# Shaping a minibinder for an SRPBCC domain protein

A lone tryptophan sits on a strand in the binding site of this SRPBCC domain-containing protein from Pseudomonadota. The site also includes histidines, acidic residues, loops and a helical stretch.

Target sequence: MSDQTDPDSEIRREGRREHTADHVADQAPSLTIRRRLRASAAQVWAAWTQPEQLMRWMQPLGNTCVHAEADVRVGGRFRVVMHAPDGEVHDVSGRYLEVVPEQKLAFTWAWHTTPQRESRVTVRLHAEGEATLLTLTHERFFDEAARNSHHQGWTSALDLLAARFG

Starting 77-residue minibinder: GAEELAKIVVYMMTFPPPALDNPERRERLAKFLLKRPDAARAAYERIKSMDPSEVPPKQKEEMLAFVKEVLEEIERQ

Modelled complex:
């Protein structure tokens, strides 16, 4: 069992039983982050679906992204490997659940060291003139600390994404 | 700057596996902060402001104790 565990956060914590997916999903911590990006939905979509672009912005809080995979189809593999500033390796992967070009991307999310702690990311894109409203929802966290640490990571990564578009 | 470095350091101590749980990472982080007093001070204040939903209280105490030791050593220099 890995030491890579995402501890608790501020959203309502309710009883969890790892044996029942419905109970975990209904009561599990979640986060939502919104960004208005100065880019078209097509540009934002490319940034989320092309591995070479993922590697340019999936670098939260001093991490370096050294590998990305994006087989963007329902059932296809998603993977990102990051190195923390001290060399610790953070390797996350999942499968795409929904792929609606330029509108919605949903995928599962589990760290290599804790594959049983699967969460779900949904990215929704809404075109507004020349800009795009991005809404990221990450739900089914094991605990509040996991949600909190991911919120910090996503905030940093999404700021880098936004910076790519000026 | 110091605030950004403080965010990075705190993230390394909270995102699993926590840096302080590994002796080599702990030592490397101490050496890093010893050379950057403003970042160490900013990290201390950032950790102090974290509420229980952001970090378990025992872990917070551990993180504060660690940075306090670094700050005390900085003062001796």
């Amino acid at each position: 069992m890995s030491d890579q565990t995402d501890p608790d956060s501020e959203i309502r914590r309710e009883g969890r039983r790892e044996h029942t997916a419905d109970h975990v999903a209904d009561q599990a911590p979640s986060l939502t982050i919104r960004r208005r990006l100065r880019a078209s939905a097509a540009q934002v979509w490319a940034a989320w679906t092309q591995p070479e672009q993922l590697m340019r912005w999936m670098q939260p809080l001093g991490n370096t992204c050294v590998h990305a995979e994006a087989d963007v189809r329902v059932g296809g593999r998603f993977r990102v490997v990051m190195h923390a500033p001290d060399g610790e390796v953070h390797d996350v992967s999942g499968r795409y659940l929904e792929v609606v070009p330029e509108q919605k991307l949903a995928f599962t999310w589990a760290w290599h060291t804790t594959p049983q702690r699967e969460s779900r990311v949904t990215v929704r894109l809404h075109a507004e003139g020349e800009a795009t409203l991005l809404t990221l929802t990450h739900e089914r966290f094991f605990d509040e600390a996991a949600r909190n640490s991911h919120h910090q990571g996503w905030t940093s990564a999404l700021d880098l994404l936004a910076a790519r578009f000026g | 700057g110091a605030e950004e470095l403080a965010k990075i350091v705190v993230y390394m101590m909270t995102f699993p596996p926590p840096a302080l749980d590994n002796p080599e990472r702990r030592e490397r982080l101490a050496k890093f902060l010893l050379k950057r007093p403003d970042a160490a001070r900013a990290a201390y204040e950032r950790i102090k402001s974290m509420d229980p939903s952001e970090v378990p209280p025992k872990q917070k105490e551990e993180m504060l104790a660690f940075v306090k030791e670094v700050l005390e050593e900085i003062e001796r220099q």

Every structure here, and every gain, loss or tie, is computed rather than measured. Each variant is compared with its parent, the best design so far. Mutated residues always belong to the binder, and the partners they touch belong to the target.

## 1. P16A and R28K

What happens when P16, which grazes target H90 and S149, becomes alanine, and R28, which brushes D86, becomes lysine? The pair is predicted to be harmful and is dropped. A16 only skims H90 and K28 has no lasting partner, so even light contacts may matter.

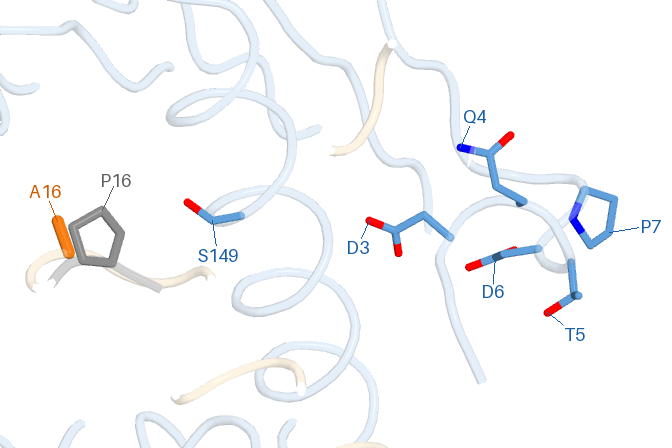
P16A near target S149 and D3 to P7, with the old side chain gray, the new one orange and the target blue. Throughout, dashed lines are the polar contacts of just the one model drawn; the text counts only contacts that most of the models share.

## 2. M12Y and R25W

Can aromatic rings replace M12, which lies against target P85 and D86, and R25, which forms salt bridges with D86 and E88? The change is predicted to be very harmful, and the parent stays. No reliable binding pose emerges. Lost charge pairing or added bulk could be responsible.

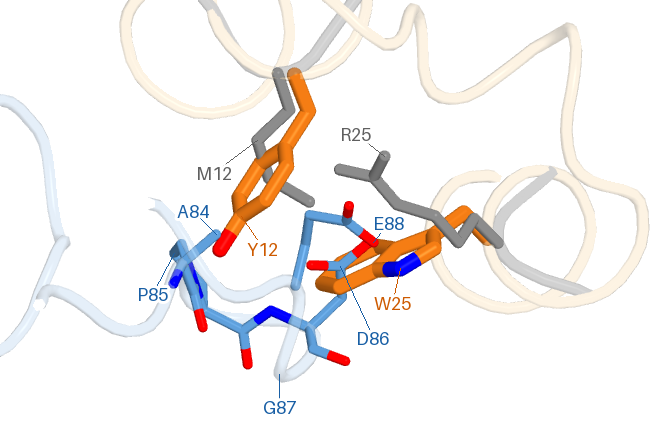
M12Y and R25W laid onto the parent's pose, beside target P85, D86 and E88.

## 3. M12A and P16F

What if M12, resting on target P85 and D86, shrinks while P16, at the fringe of H90 and S149, grows? This is predicted to be harmless but no improvement, so it is not kept. The binder shifts: A12 only brushes D86, F16 meets T114, and binder L29 settles on D86. The new packing may offset the loss.

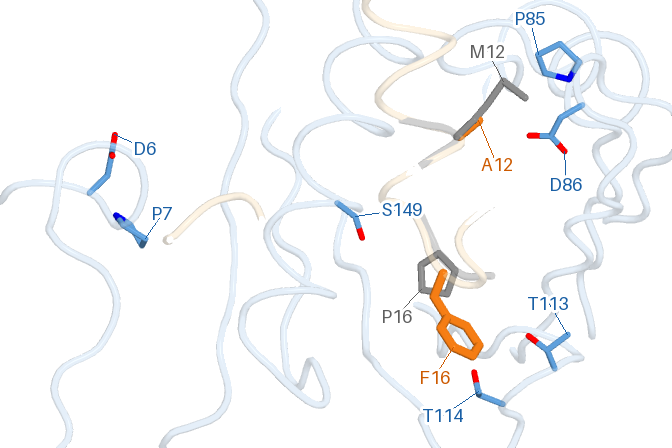
M12A and P16F with target P85, D86, T114 and S149.

## 4. T14Y and P16F

T14 has no regular partner, and P16 lightly touches target H90 and S149. How do rings fare at both positions? They are predicted to be very harmful, leaving no dependable pose. Since P16F is tolerated alongside M12A, suspicion falls on the bulky tyrosine or on the combination.

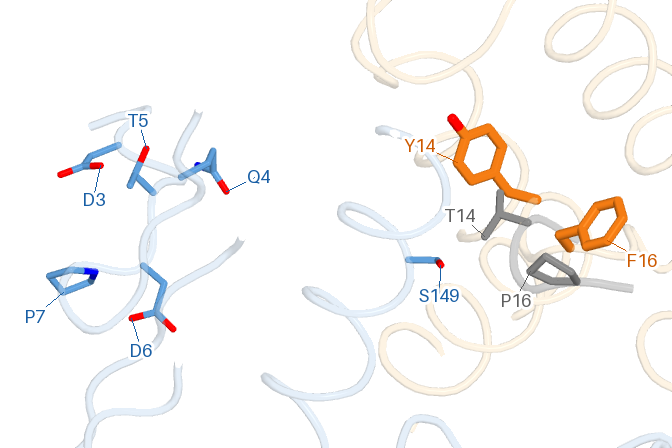
T14Y and P16F near target S149 and D3 to P7.

## 5. F15T and R25D

F15 nestles among target H90, W111, S149 and H150, while R25 pairs with D86 and E88. What do threonine and aspartate do in their places? Severe harm is predicted, and the binder cannot be placed with confidence. Threonine probably underfills the aromatic pocket, and aspartate may repel the target's acids.

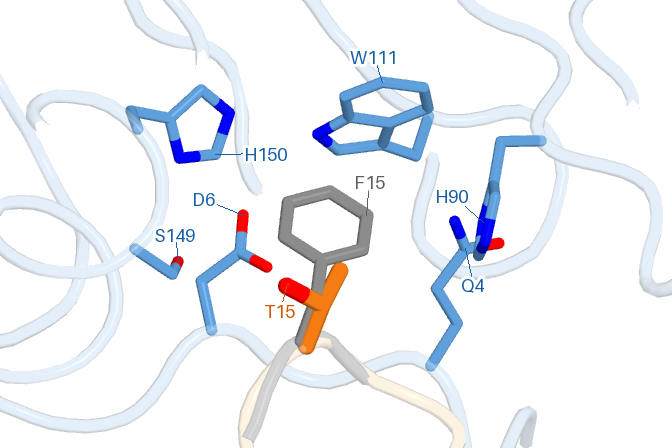
F15T laid onto the parent's pose, among target H90, W111, S149 and H150.

## 6. Y11F and F15Y

What follows if Y11, against target L61, Q152 and G153, loses its hydroxyl while F15, beside W111 and H150, gains one? The swap is predicted to be very harmful, with no trustworthy pose. Burying a hydroxyl without a hydrogen-bond partner can be costly, but this pair alone cannot show which mutation is responsible.

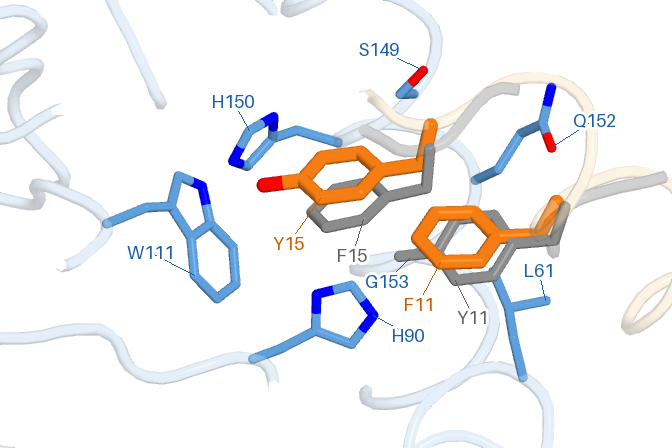
Y11F and F15Y with target L61, W111, H150 and Q152.

## 7. S53D and E54R

S53 makes a backbone hydrogen bond to target N148, which E54 just reaches. How does this binder loop respond to altered charges? The mutations are predicted to be harmful, so the starting design remains the parent. R54 lies against N148 and Q152, but D53 only skims E144, A145 and N148. Losing the hydrogen bond may outweigh the new packing.

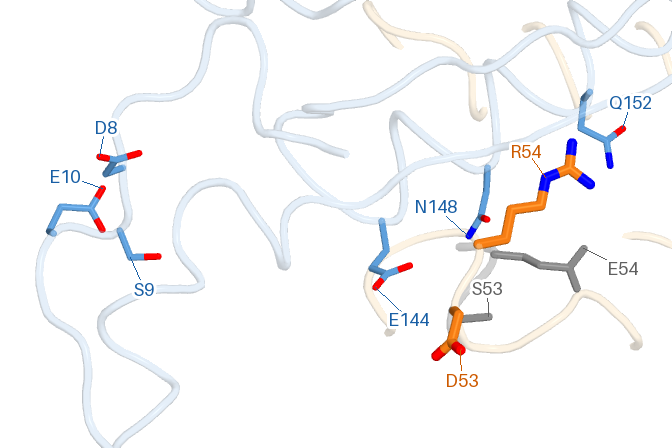
S53D and E54R near target E144, N148 and Q152.

## 8. T14M and L29I

Neither T14 in the binder's first helix nor L29 in its second touches the target consistently. What comes of methionine and isoleucine there? Together they are predicted to be helpful, and this variant becomes the parent.

M14 reaches target N148 and S149, and I29 rests on D86. The pose shifts: binder R28 forms a salt bridge with E88, binder F32 meets P85, and binder E54 makes a backbone hydrogen bond to N148, while binder Y11 leaves Q152. The broader interface likely explains the gain, though neither mutation can claim it alone.

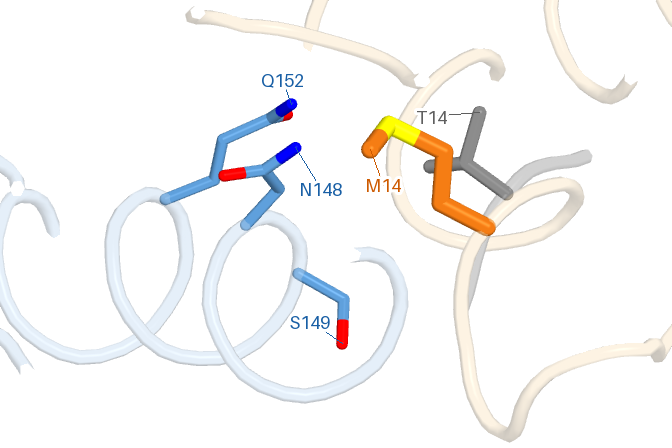
T14M beside target N148, S149 and Q152.

## 9. R25I and E54M

Can hydrophobic side chains stand in for R25, paired with target D86 and E88, and E54, with its backbone hydrogen bond to N148? The result is predicted to be very harmful, and no convincing pose remains. As in the earlier R25 variants, removing a positive charge beside the acids is a plausible cause.

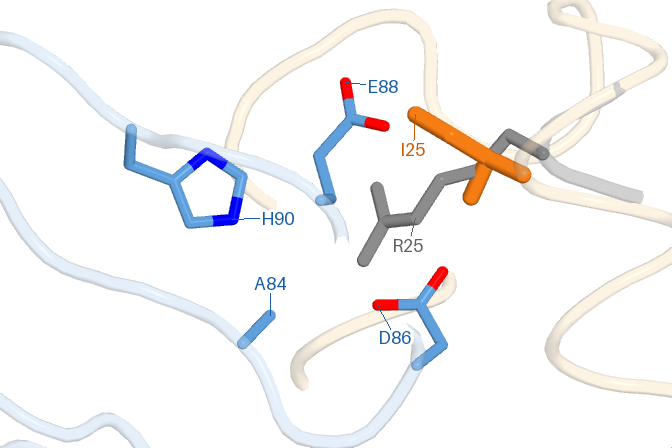
R25I laid onto the parent's pose, near target D86, E88 and H90.

## 10. Y11F and I29N

What if Y11, now on target L61 and G153, becomes less polar while I29, on D86, becomes more so? This combination is predicted to be helpful, and both mutations pass into the new parent.

F11 covers target P60, L61, Q152 and G153, and N29 hydrogen-bonds to D86. A plain ring plausibly suits that largely nonpolar patch, as an amide suits the acid. Elsewhere in the binder, P16 gains contact with W111 and R28 with G87 and E88, while F15 lets go of H90 and R25 of D86. The result also points toward F15Y as the trouble in variant 6.

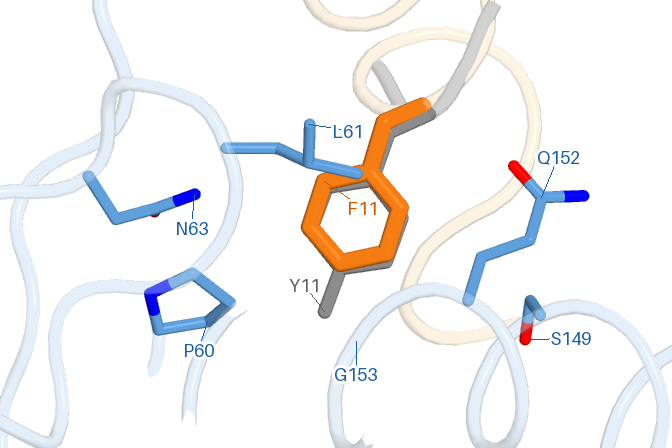
Y11F with target P60, L61, Q152 and G153.

## 11. F15Y and N29I

F15 sits against target W111, S149 and H150, and N29 bonds to D86. What is the effect of adding a hydroxyl to the first and returning the second to isoleucine? It is predicted to be very harmful, and the parent stands.

Y15 keeps only S149, I29 touches D86 without the hydrogen bond, and binder F11 slips off P60 and G153. New salt bridges from binder R25 and R28 to D86 do not compensate. Since an earlier parent carries I29, a poor fit of the hydroxyl seems the likelier main cause.

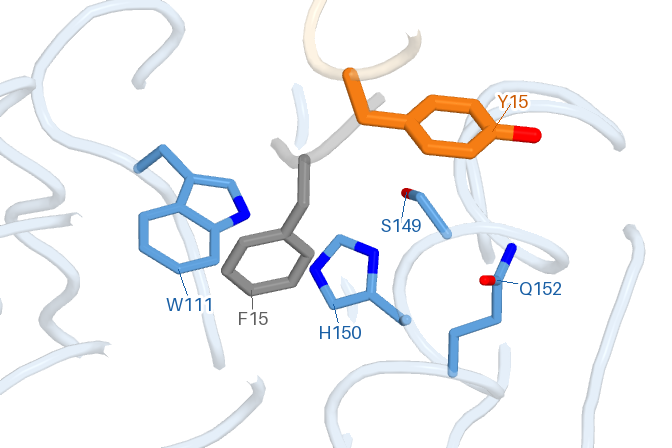
F15Y with target W111, S149, H150 and Q152.

## 12. M14T and R28Y

M14 now lies on target S149 and Q152, while R28 runs along D86 and G87 and pairs with E88. How do threonine and tyrosine compare? They are predicted to be very harmful. T14 merely grazes Q152. Y28 rests on P85 and D86 and hydrogen-bonds to the P85 backbone, but the salt bridge is gone. Lost reach and lost charge may both contribute.

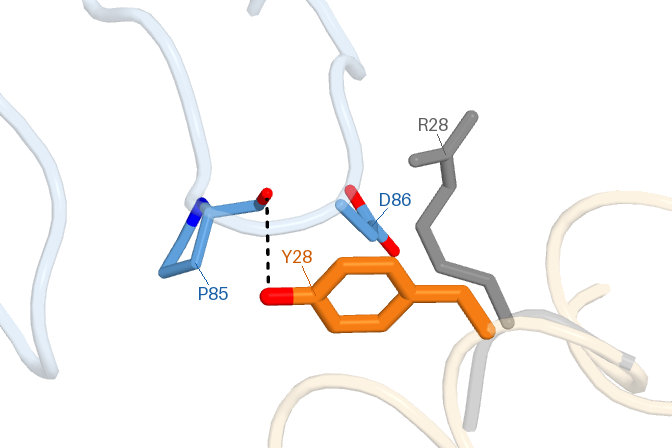
R28Y beside target P85 and D86, with the parent laid onto the variant's pose.

## 13. F32N and P56A

What happens when F32, covering target P85 and D86, and P56, against E144, A145 and N148, give up their rings? The prediction is one of serious harm. N32 holds no stable contact, and A56 only brushes N148. The smaller side chains probably leave these surfaces uncovered, and losing proline may also loosen the binder's loop.

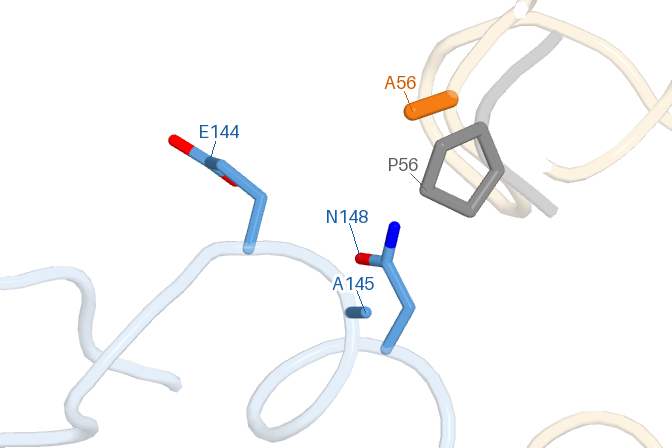
P56A near target E144, A145 and N148.

## 14. R28A and F32L

Can smaller nonpolar residues serve for R28, paired with target E88, and F32, on P85 and D86? The trimming is predicted to be very harmful. A28 touches only D86, L32 hardly reaches P85, and the pose shifts, with binder F11 leaving P60 and G153. The larger side chains of the second helix may help hold the whole binder in position.

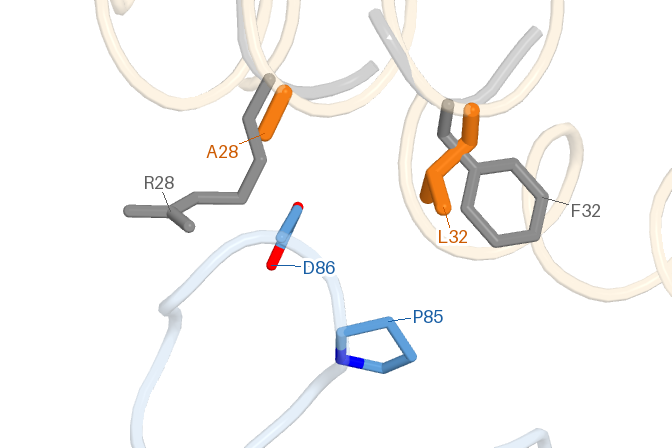
R28A and F32L beside target P85 and D86, with the parent laid onto the variant's pose.

## 15. P16L and R25S

P16 now rests on target H90 and W111, and R25 on E88. What do leucine and serine bring? The pair is predicted to be very harmful, with no credible pose to inspect. Leucine may reshape the loop carrying binder F15, and serine lacks arginine's length and charge.

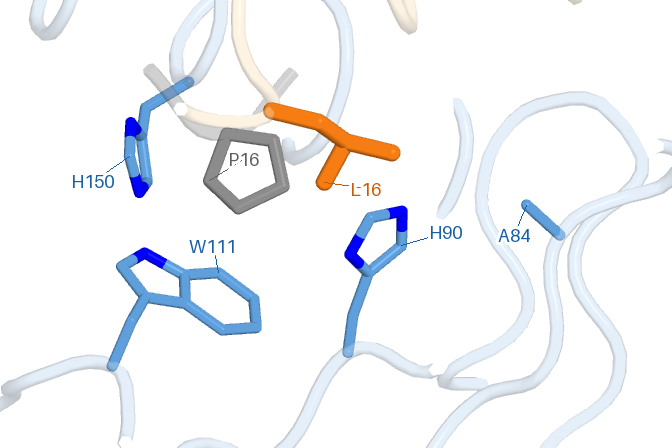
P16L laid onto the parent's pose, near target H90, W111 and H150.

## 16. P16E and R28H

How does the design respond when P16, against target H90 and W111, turns acidic, and R28, paired with E88, becomes histidine? The mutations are predicted to be very harmful and are discarded. The binder's placement becomes uncertain. Glutamate may be unwelcome near the target's acids, and a mostly neutral histidine is unlikely to preserve the salt bridge.

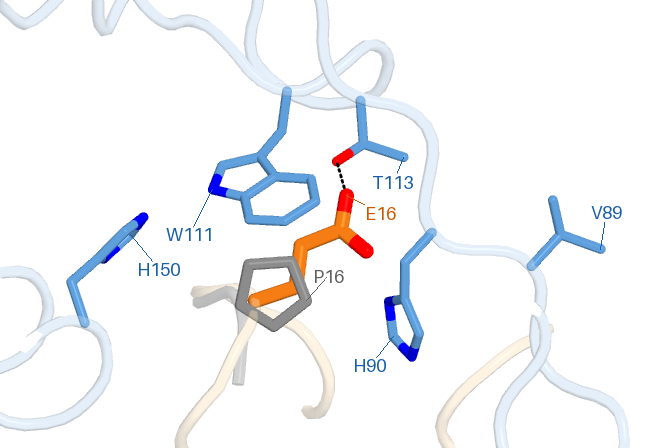
P16E near target H90, W111, T113 and H150.

## What this target wants

The best design is variant 10, carrying Y11F, T14M and L29N relative to the start. It is predicted to be far better than the starting design, with a confidently modelled interface.

Final sequence: GAEELAKIVVFMMMFPPPALDNPERRERNAKFLLKRPDAARAAYERIKSMDPSEVPPKQKEEMLAFVKEVLEEIERQ

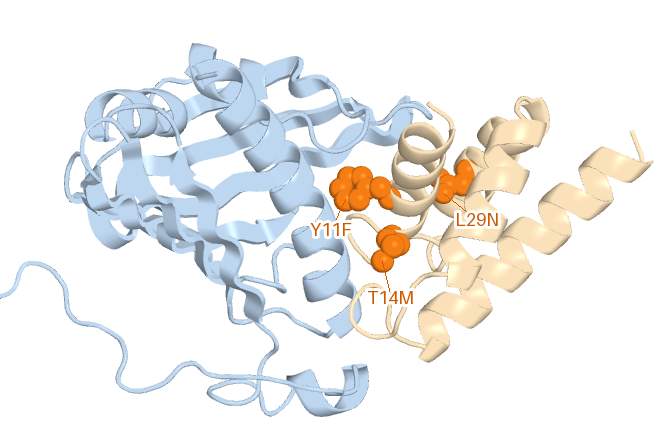
The final complex, with the target pale blue, the binder pale orange and the side chains that differ from the start as orange spheres.

The predictions favor a nonpolar center on the binder: F15 against target W111 and H150, a compact P16 against H90 and W111, F11 and I8 on the loop around target L61, and a long, flexible M14 reaching S149 and Q152. Binder P56 adds packing on target E144, A145 and N148.

Along the target's stretch from P85 to E88, they favor arginines at binder positions 25 and 28, a hydrogen-bonding amide at 29 and an aromatic ring at 32. Binder M12 also lies there but appears more negotiable.

They disfavor a hydroxyl-bearing side chain at binder position 15, replacing either arginine, and shrinking the residues at 14, 32 or 56. Because every variant changes two residues, these preferences are inferred from combinations rather than established position by position.